# Reading a nanobody interface on an Hsp20/alpha crystallin protein

## A glutamate among the strands

The most distinctive residue of this site is a glutamate: a negative charge on a face built largely from β-strands, with greasy and aromatic side chains around it and lysines nearby. A binder here must satisfy charge and grease together. The target is a bacterial Hsp20/alpha crystallin family protein, a relative of the small heat-shock chaperones.

Target sequence: MVSDFNRLQQQMRRLMEDMVHQLSPRFLLDQRVWYPQMDIMETPQAFVILADASGLKKNEIQVTIKKNLVYLYGRRERPSTPETMRFLQMEIEYGSFERVFQLPVLINEDKIEAQYQDGLLTITLPKKPTQAKTIPIK

The binder is a nanobody, a single antibody domain that reaches its target mainly through three loops, CDR1 to CDR3.

Starting nanobody: QVQLQESGGGLVQPGGSLRLSCAASGDISSILLMGWYRQSPGKQRELVATIFDDIDINHVYSVKGRFTISRENAKNAWYLQMNSLKPEDTGVYYCHAYLSGGLGSWGQGTQVTVSS

The predicted pose of the binder on its target:
């Protein structure tokens, strides 16, 4: 029945509109882009980002929100090592990172909270209140 | 789809200035955020500056306030003003656009050479 096909198409459009889109720069295919591992969670009132940001200082983390875009920037410096040291294994990643998320709804920019504790960065992004407005007819 | 074209690179003496331009064509309304990156010889490409919508985000400047990113909406162009250039600033400079729908778009690059 044609109505079943149209219903499926509308459901797929709604799913895509409700998705959080992660936007990352794509360098040449052979270049690695580092960023902390992150979870993005949603409640009816807010989005919450939880990042494993060990080794970052608070003044080296920036969170910028405009409309429905979230820009994260940070820098993690490798500790100084003596010249007599050689690495037997190197898995920890260092350097600057950049993450961009496009949220499906606007954010209440005045009520954003960010906390950094025990190496975890928690960012709370309250959704903008929906306000209906009736336009007067003159 | 967005195509980006950089221009304004060249050879300059230390202490000099250059202004790089990034002209965009195609689906301009899909551009969410623009940045400048550079790749020096033998190094990975690195972030230089980012502009968020039409707001300059100074915290991502890696060059101690010598560089400024800006946008000219009427021309669909973004600029990187580079002052007090040093030999360490030598490299290929790229603009990059974050696009709605996921993948970004890169320009082809413009060479900047600062030689004493």

Every structure and every binding effect described here comes from computation, not from an experiment. Numbering runs sequentially along each chain.

The distinctive glutamate is target Glu98. In the starting model, binder Tyr98 (CDR3) and Tyr37 (framework) both hydrogen-bond to it. CDR1 Leu32 and Leu33 and CDR2 Phe52 and Ile57 cover target Leu69, Tyr71 and Val100, while CDR2 Asp53 forms a salt bridge with target Lys67. This nanobody is the first reference. Each mutant starts from the current reference, and its substitutions are kept only if it ranks higher.

## CDR2 beside the lysines

The first mutant combines F52A, I55W, H59L and L103E. For this variant, the predicted binding affinity declines, and the reference stays. Phe52 had rested against target Lys66 and Leu69, and Ile55 lightly met Lys66; His59 and Leu103 had no steady contact. The mutant gives no reliable pose. Alanine's small size probably costs contact at position 52, though the other changes may contribute.

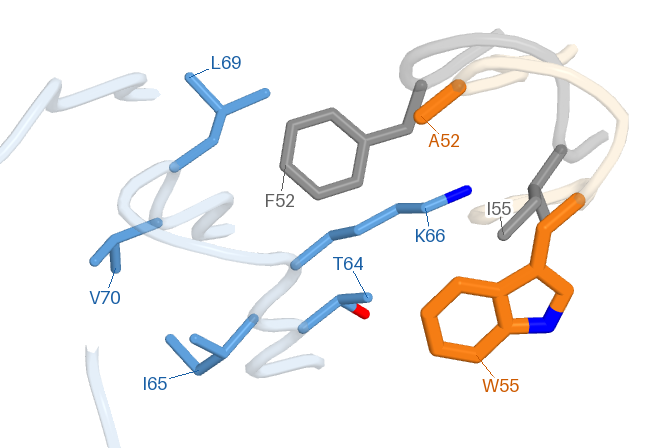
Close-up of F52A and I55W near target Lys66 and Leu69, with the old side chains in gray, the new ones in orange and the target's residues in blue. These views use one predicted model apiece and draw its polar contacts as dashes; the text counts only contacts that most of the models share.

The next mutant carries F52L, I55D, G102L and G104S. If the nanobody takes on this set, its engagement with the target will likely be strongly impaired; the reference is unchanged. Gly102 had only grazed target Leu23, and Gly104 touched nothing steadily. No dependable pose emerges. The old contacts don't explain the size of the drop: leucine is still greasy, and an aspartate near Lys66 has a favorable charge.

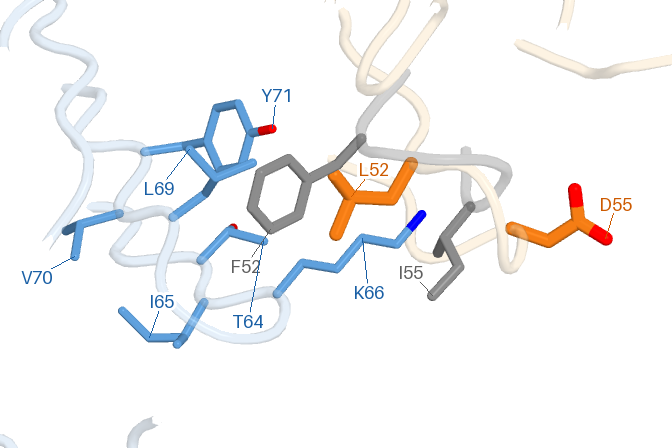
Close-up of F52L and I55D with target Lys66, Leu69 and Tyr71.

D53N, I57P, H59K and L103T come together in another mutant. Within the binding region, this set is predicted to disfavor binding by a large margin, so nothing is carried forward. Asp53 had paired with Lys67, and Ile57 had lain against target Tyr71. The new pose can't be trusted, but asparagine has no charge with which to keep the salt bridge, a likely part of the loss.

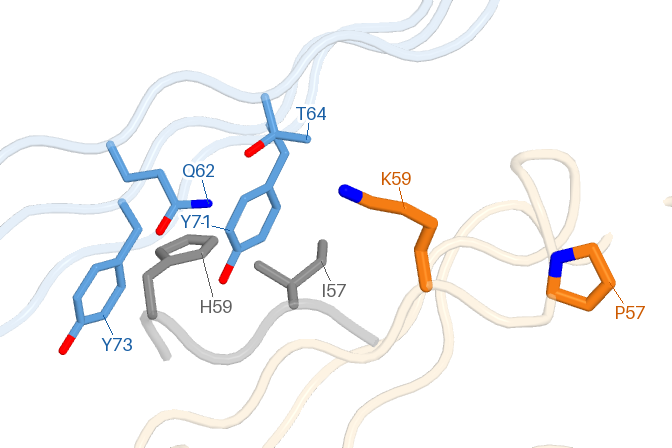
Close-up of H59K and I57P near target Tyr71 and Tyr73, with the variant laid onto the earlier design's pose.

## CDR1 leucines and their CDR2 neighbors

Now consider L33S, F52D, I57T and L103V. For this variant, the predicted affinity falls sharply, and the reference stands. Leu33 had covered Tyr71 and Val100, beside the contacts of Phe52 and Ile57 already described. The model can't place the mutant confidently. Three greasy contact residues become polar or charged, which plausibly suits this part of the target poorly.

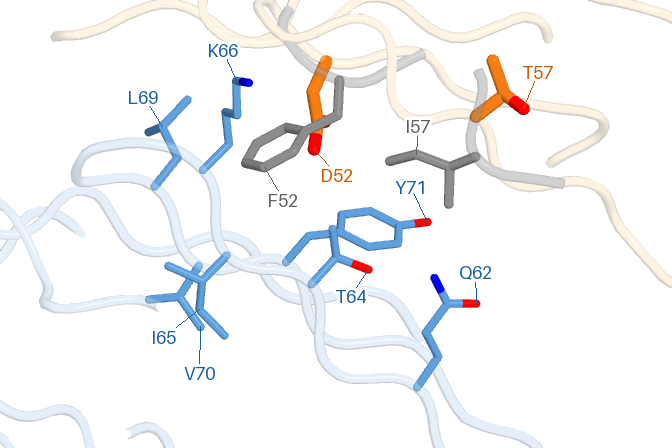
Close-up of F52D and I57T with target Lys66, Leu69 and Tyr71, the variant laid onto the earlier design's pose.

A smaller set, L33A with I57G, follows. With both in place, the nanobody's engagement with the target will likely be badly impaired, and neither is kept. Both residues had met Tyr71, and Leu33 also met Val100. Again the predicted pose is unreliable. The shared feature is lost side-chain size, a reasonable suspect, but the pair can't say which position matters more.

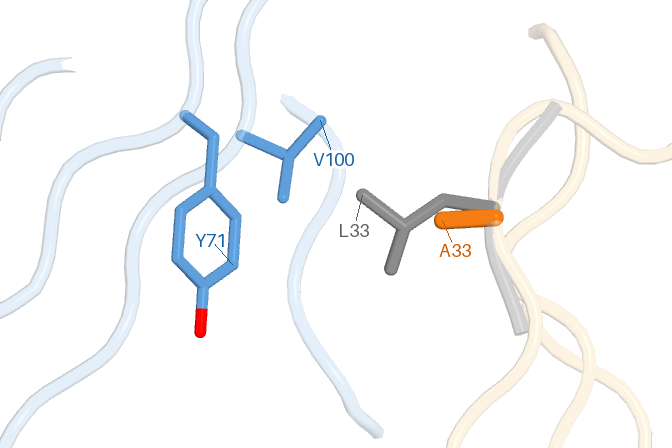
Close-up of L33A with target Tyr71 and Val100, the variant laid onto the earlier design's pose.

L32I, F52Y, H59F and L103Y are gentler changes on paper. Together they are predicted to disfavor binding strongly, and the reference remains. Leu32 had rested on Leu69, as had Phe52. These replacements largely preserve greasy or aromatic character, yet no firm pose results, and the contacts offer no clear reason.

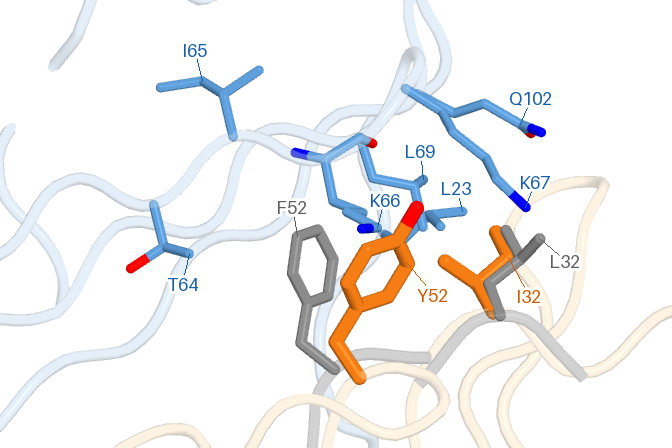
Close-up of F52Y and L32I near target Lys66 and Leu69, the variant laid onto the earlier design's pose.

The mutant with L32P, F52W, G102Y and L103V changes both sides of the Leu69 contact. For this variant, the predicted affinity declines, and the reference is retained. The pose is uncertain here too. Proline stiffens the backbone, which may disturb CDR1, but three other substitutions share the result.

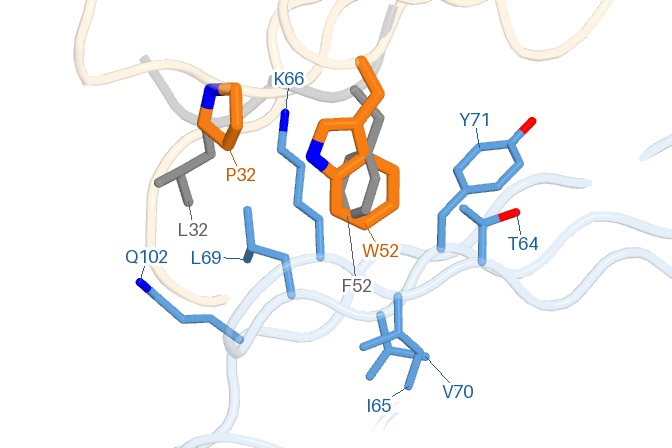
Close-up of F52W and L32P with target Lys66, Leu69 and Gln102.

## The tip of CDR3 and Tyr98

G102L and L103R alter CDR3 alone. If the nanobody adopts them, its engagement with the target will likely be impaired, so both are dropped. Gly102 had only a slight contact with Leu23 and Leu103 had none that was steady. With so little contact to lose and no trustworthy new pose, the cause stays open.

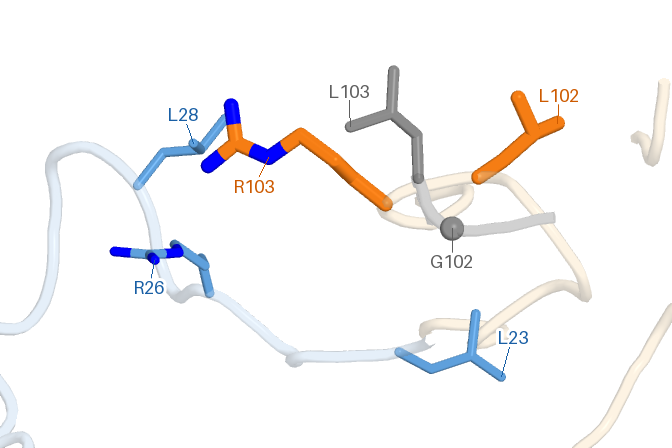
Close-up of L103R and G102L near target Leu23, Arg26 and Leu28.

L33I, F52K, D53N and Y98E spread across all three loops. This combination is predicted to disfavor binding strongly, and the reference holds. Tyr98 had hydrogen-bonded to target Glu98 and lain against Leu23 and Val100. No pose is convincing, but like charges offer a plausible reason: the set puts a lysine near Lys66 and a glutamate near Glu98.

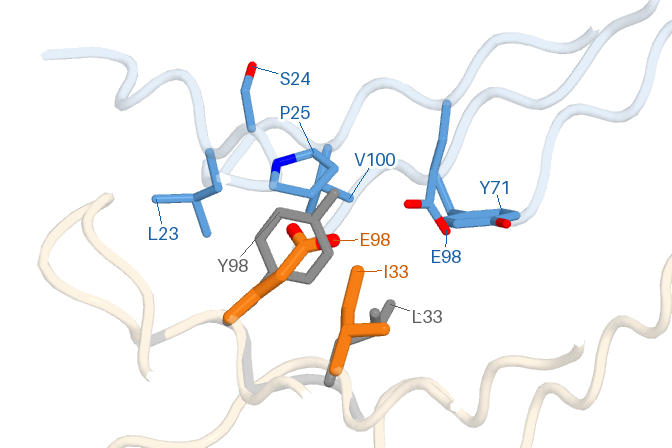
Close-up of Y98E and L33I with target Glu98, Val100 and Tyr71, the variant laid onto the earlier design's pose.

## Residues 33, 57 and 102 across the strands

The next mutant brings L33A, I57F, G102F and G104S. For this variant, the predicted binding affinity improves greatly, and all four substitutions enter the new reference. The pose shifts. Ala33 keeps Val100 but leaves Tyr71; Phe57 meets Gln62 as well as Tyr71; Phe102 reaches target Ile40 and Phe101; Ser104 comes only lightly near Asp30. Elsewhere, Leu32 gains Phe101, Tyr37 gains Val33 and Thr50 gains Glu98, while Tyr37's hydrogen bond to Glu98 and Thr50's to Tyr71 disappear. The two added aromatic rings probably help by enlarging the greasy contact, though no single change can be credited.

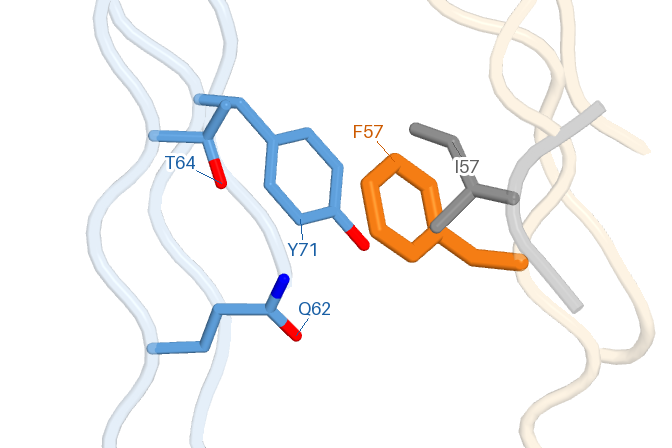
Close-up of I57F with target Gln62, Thr64 and Tyr71, the old binder laid onto the new pose.

From this new reference, L32N is paired with F102L. With both, the nanobody's engagement with the target will likely be impaired, and neither is kept. Leu32 had touched Val100, Phe101 and Gln102; Asn32 meets only Leu69. Leu102 keeps Phe101 but loses Ile40. Ser100 gains a hydrogen bond to Gln102, while Ala33 loses Val100 and Phe52 loses Val70 and Val100. Polar asparagine and smaller leucine probably make poorer greasy contacts here.

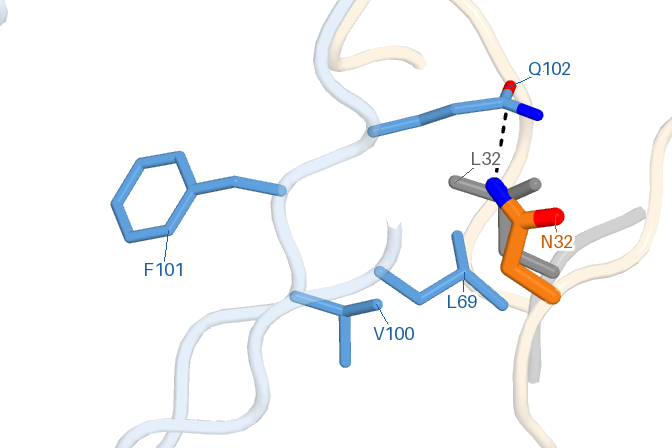
Close-up of L32N with target Leu69, Val100, Phe101 and Gln102.

## CDR2 facing Lys66, and its neighbors

F52L returns, now with D56V. In this context the pair is predicted to favor binding, a plain gain, and both join the reference. Phe52 had spanned Thr64, Leu69, Val70, Tyr71 and Val100; Leu52 retains only Leu69 and Val100. Residue 56 has no steady contact before or after. Meanwhile Asp54 gains a salt bridge with Lys66, and Phe57 adds Thr64. The opposite charges of that new pair may account for part of the gain, but the two substitutions aren't separated.

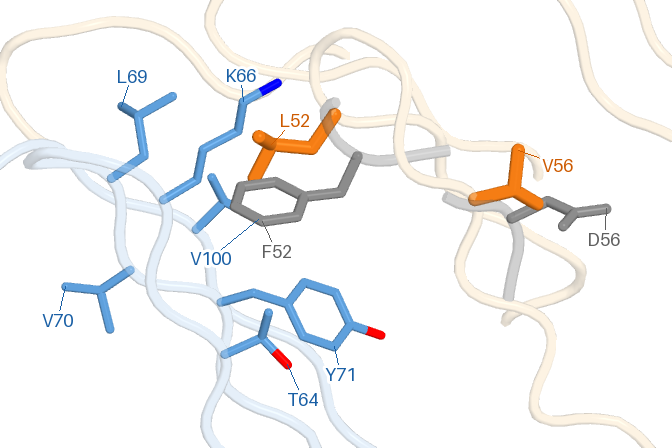
Close-up of F52L and D56V near target Lys66, Leu69 and Val100.

D54N, I55L, F57R and F102V are tried against this updated reference. For this variant, the predicted affinity drops steeply, and none is carried forward. At stake are Asp54's salt bridge, Ile55's contact with Lys66, Phe57's with Gln62, Thr64 and Tyr71, and Phe102's with Ile40 and Phe101. The pose is no longer dependable. Losing the aspartate's charge and two aromatic rings is a plausible cause.

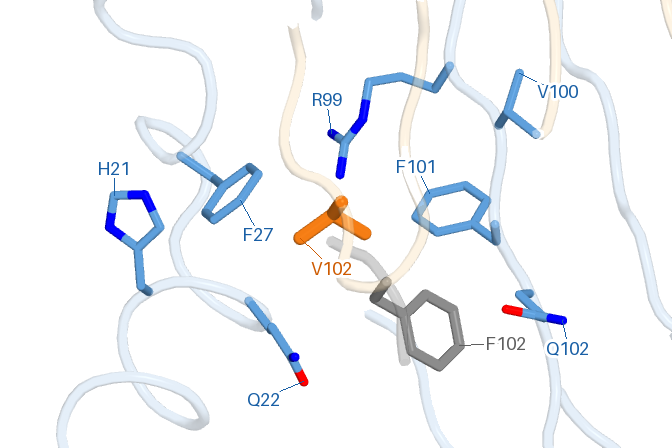
Close-up of F102V with target Phe101, Val100 and Gln102.

L32M and L52Y come next. If the nanobody takes them on, its engagement with the target will likely be severely impaired, and the reference stays. Leu32 had met Leu69, Phe101 and Gln102, and Leu52 had met Leu69 and Val100. The mutant has no reliable pose. Tyrosine's polar hydroxyl may suit that greasy pair poorly, while methionine, still greasy, offers no obvious explanation.

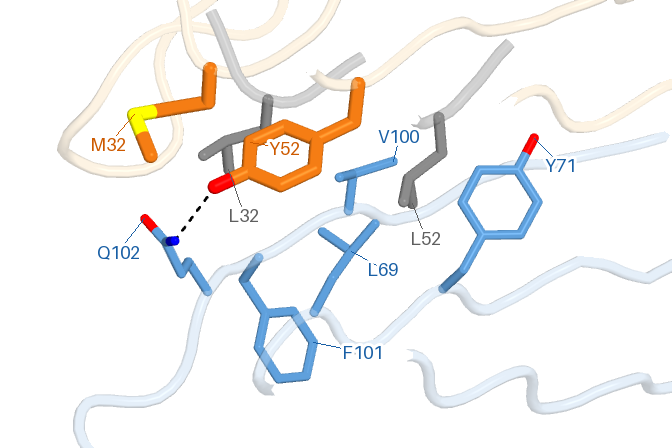
Close-up of L32M and L52Y with target Leu69, Val100 and Phe101.

D54T and Y98K touch the two charged spots at once. Together they are predicted to disfavor binding by a wide margin, so both are discarded. Asp54 had paired with Lys66; Tyr98's side chain had hydrogen-bonded to both the backbone and the side chain of Glu98, and had also met Arg99 and Val100. The new pose is not credible. Threonine can't supply the aspartate's charge, a likely part of the loss.

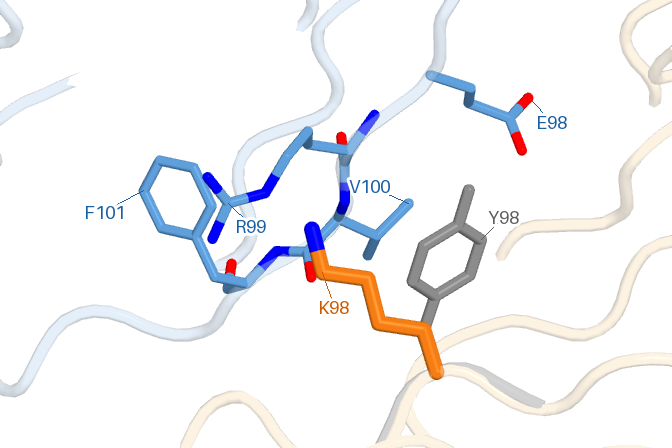
Close-up of Y98K with target Glu98, Arg99 and Val100, the variant laid onto the earlier design's pose.

## Tyr98 against Glu98

The last mutant combines F57I and Y98F. For this variant, the predicted affinity declines, and the reference is unchanged. Here the pose is clear enough to compare. Ile57 keeps Tyr71 but loses Gln62 and Thr64. Phe98 still lies against Glu98, Arg99 and Val100, but both hydrogen bonds are gone. Leu32 gains Val100, Tyr37 regains a hydrogen bond to Glu98 and Thr50 gains Tyr71, evidently without compensating. Phenylalanine's missing hydroxyl is a likely contributor, alongside the smaller residue 57.

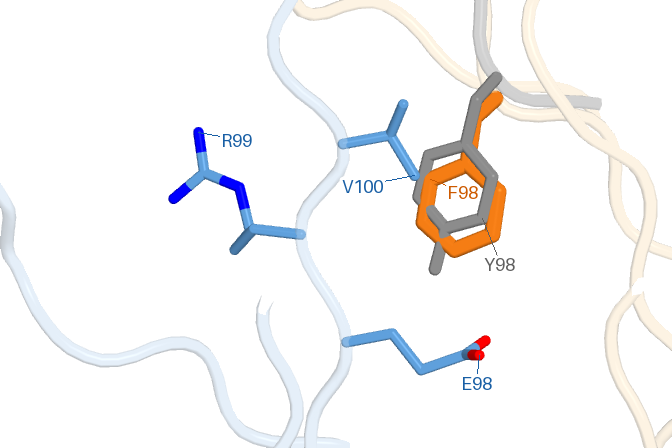
Close-up of Y98F with target Glu98, Arg99 and Val100.

## The final design

The overall best is therefore the reference that carries L33A, F52L, D56V, I57F, G102F and G104S. It is predicted to bind far better than the starting nanobody, with a confidently modelled interface.

Final nanobody: QVQLQESGGGLVQPGGSLRLSCAASGDISSILAMGWYRQSPGKQRELVATILDDIVFNHVYSVKGRFTISRENAKNAWYLQMNSLKPEDTGVYYCHAYLSGFLSSWGQGTQVTVSS

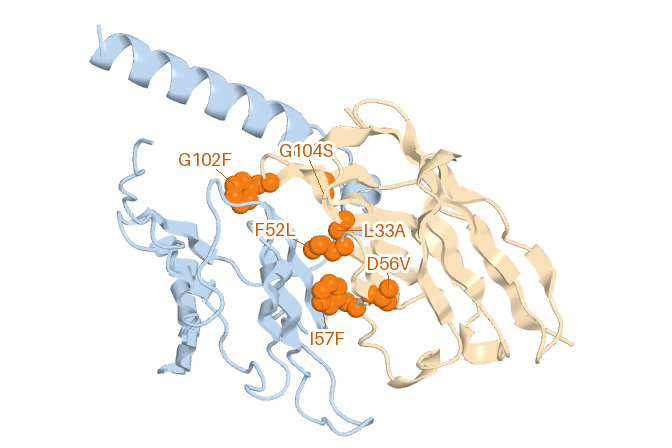
The whole final complex, target in pale blue and binder in pale orange, with the side chains that differ from the start as orange spheres.

## What this target wants from a binder

The predictions favor a binder that joins greasy contact to well-placed charge. At CDR3 position 98, they favor tyrosine, which combines an aromatic ring with hydrogen bonds to target Glu98; glutamate, lysine and phenylalanine all appear in weaker mutants. At CDR2 positions 53 and 54, they favor aspartates, which both pair with Lys66 in the final model; the uncharged replacements tried there all sit in losing sets.

Phenylalanine is favored at 57, against Gln62, Thr64 and Tyr71, and at 102, against Ile40 and Phe101. Leucine is favored at 32, where isoleucine, proline, asparagine and methionine all come with losses. Positions 33 and 52 depend on context: L33A and F52L each appear in both losing and winning combinations, so alanine and leucine there are best read as suited to the final pose.

What the predictions advise against is a lysine facing Lys66, an acid facing Glu98, or polar groups in the greasy contacts around Leu69 and Val100. Most substitutions were tested in company, so these are preferences to test one at a time, not settled rules.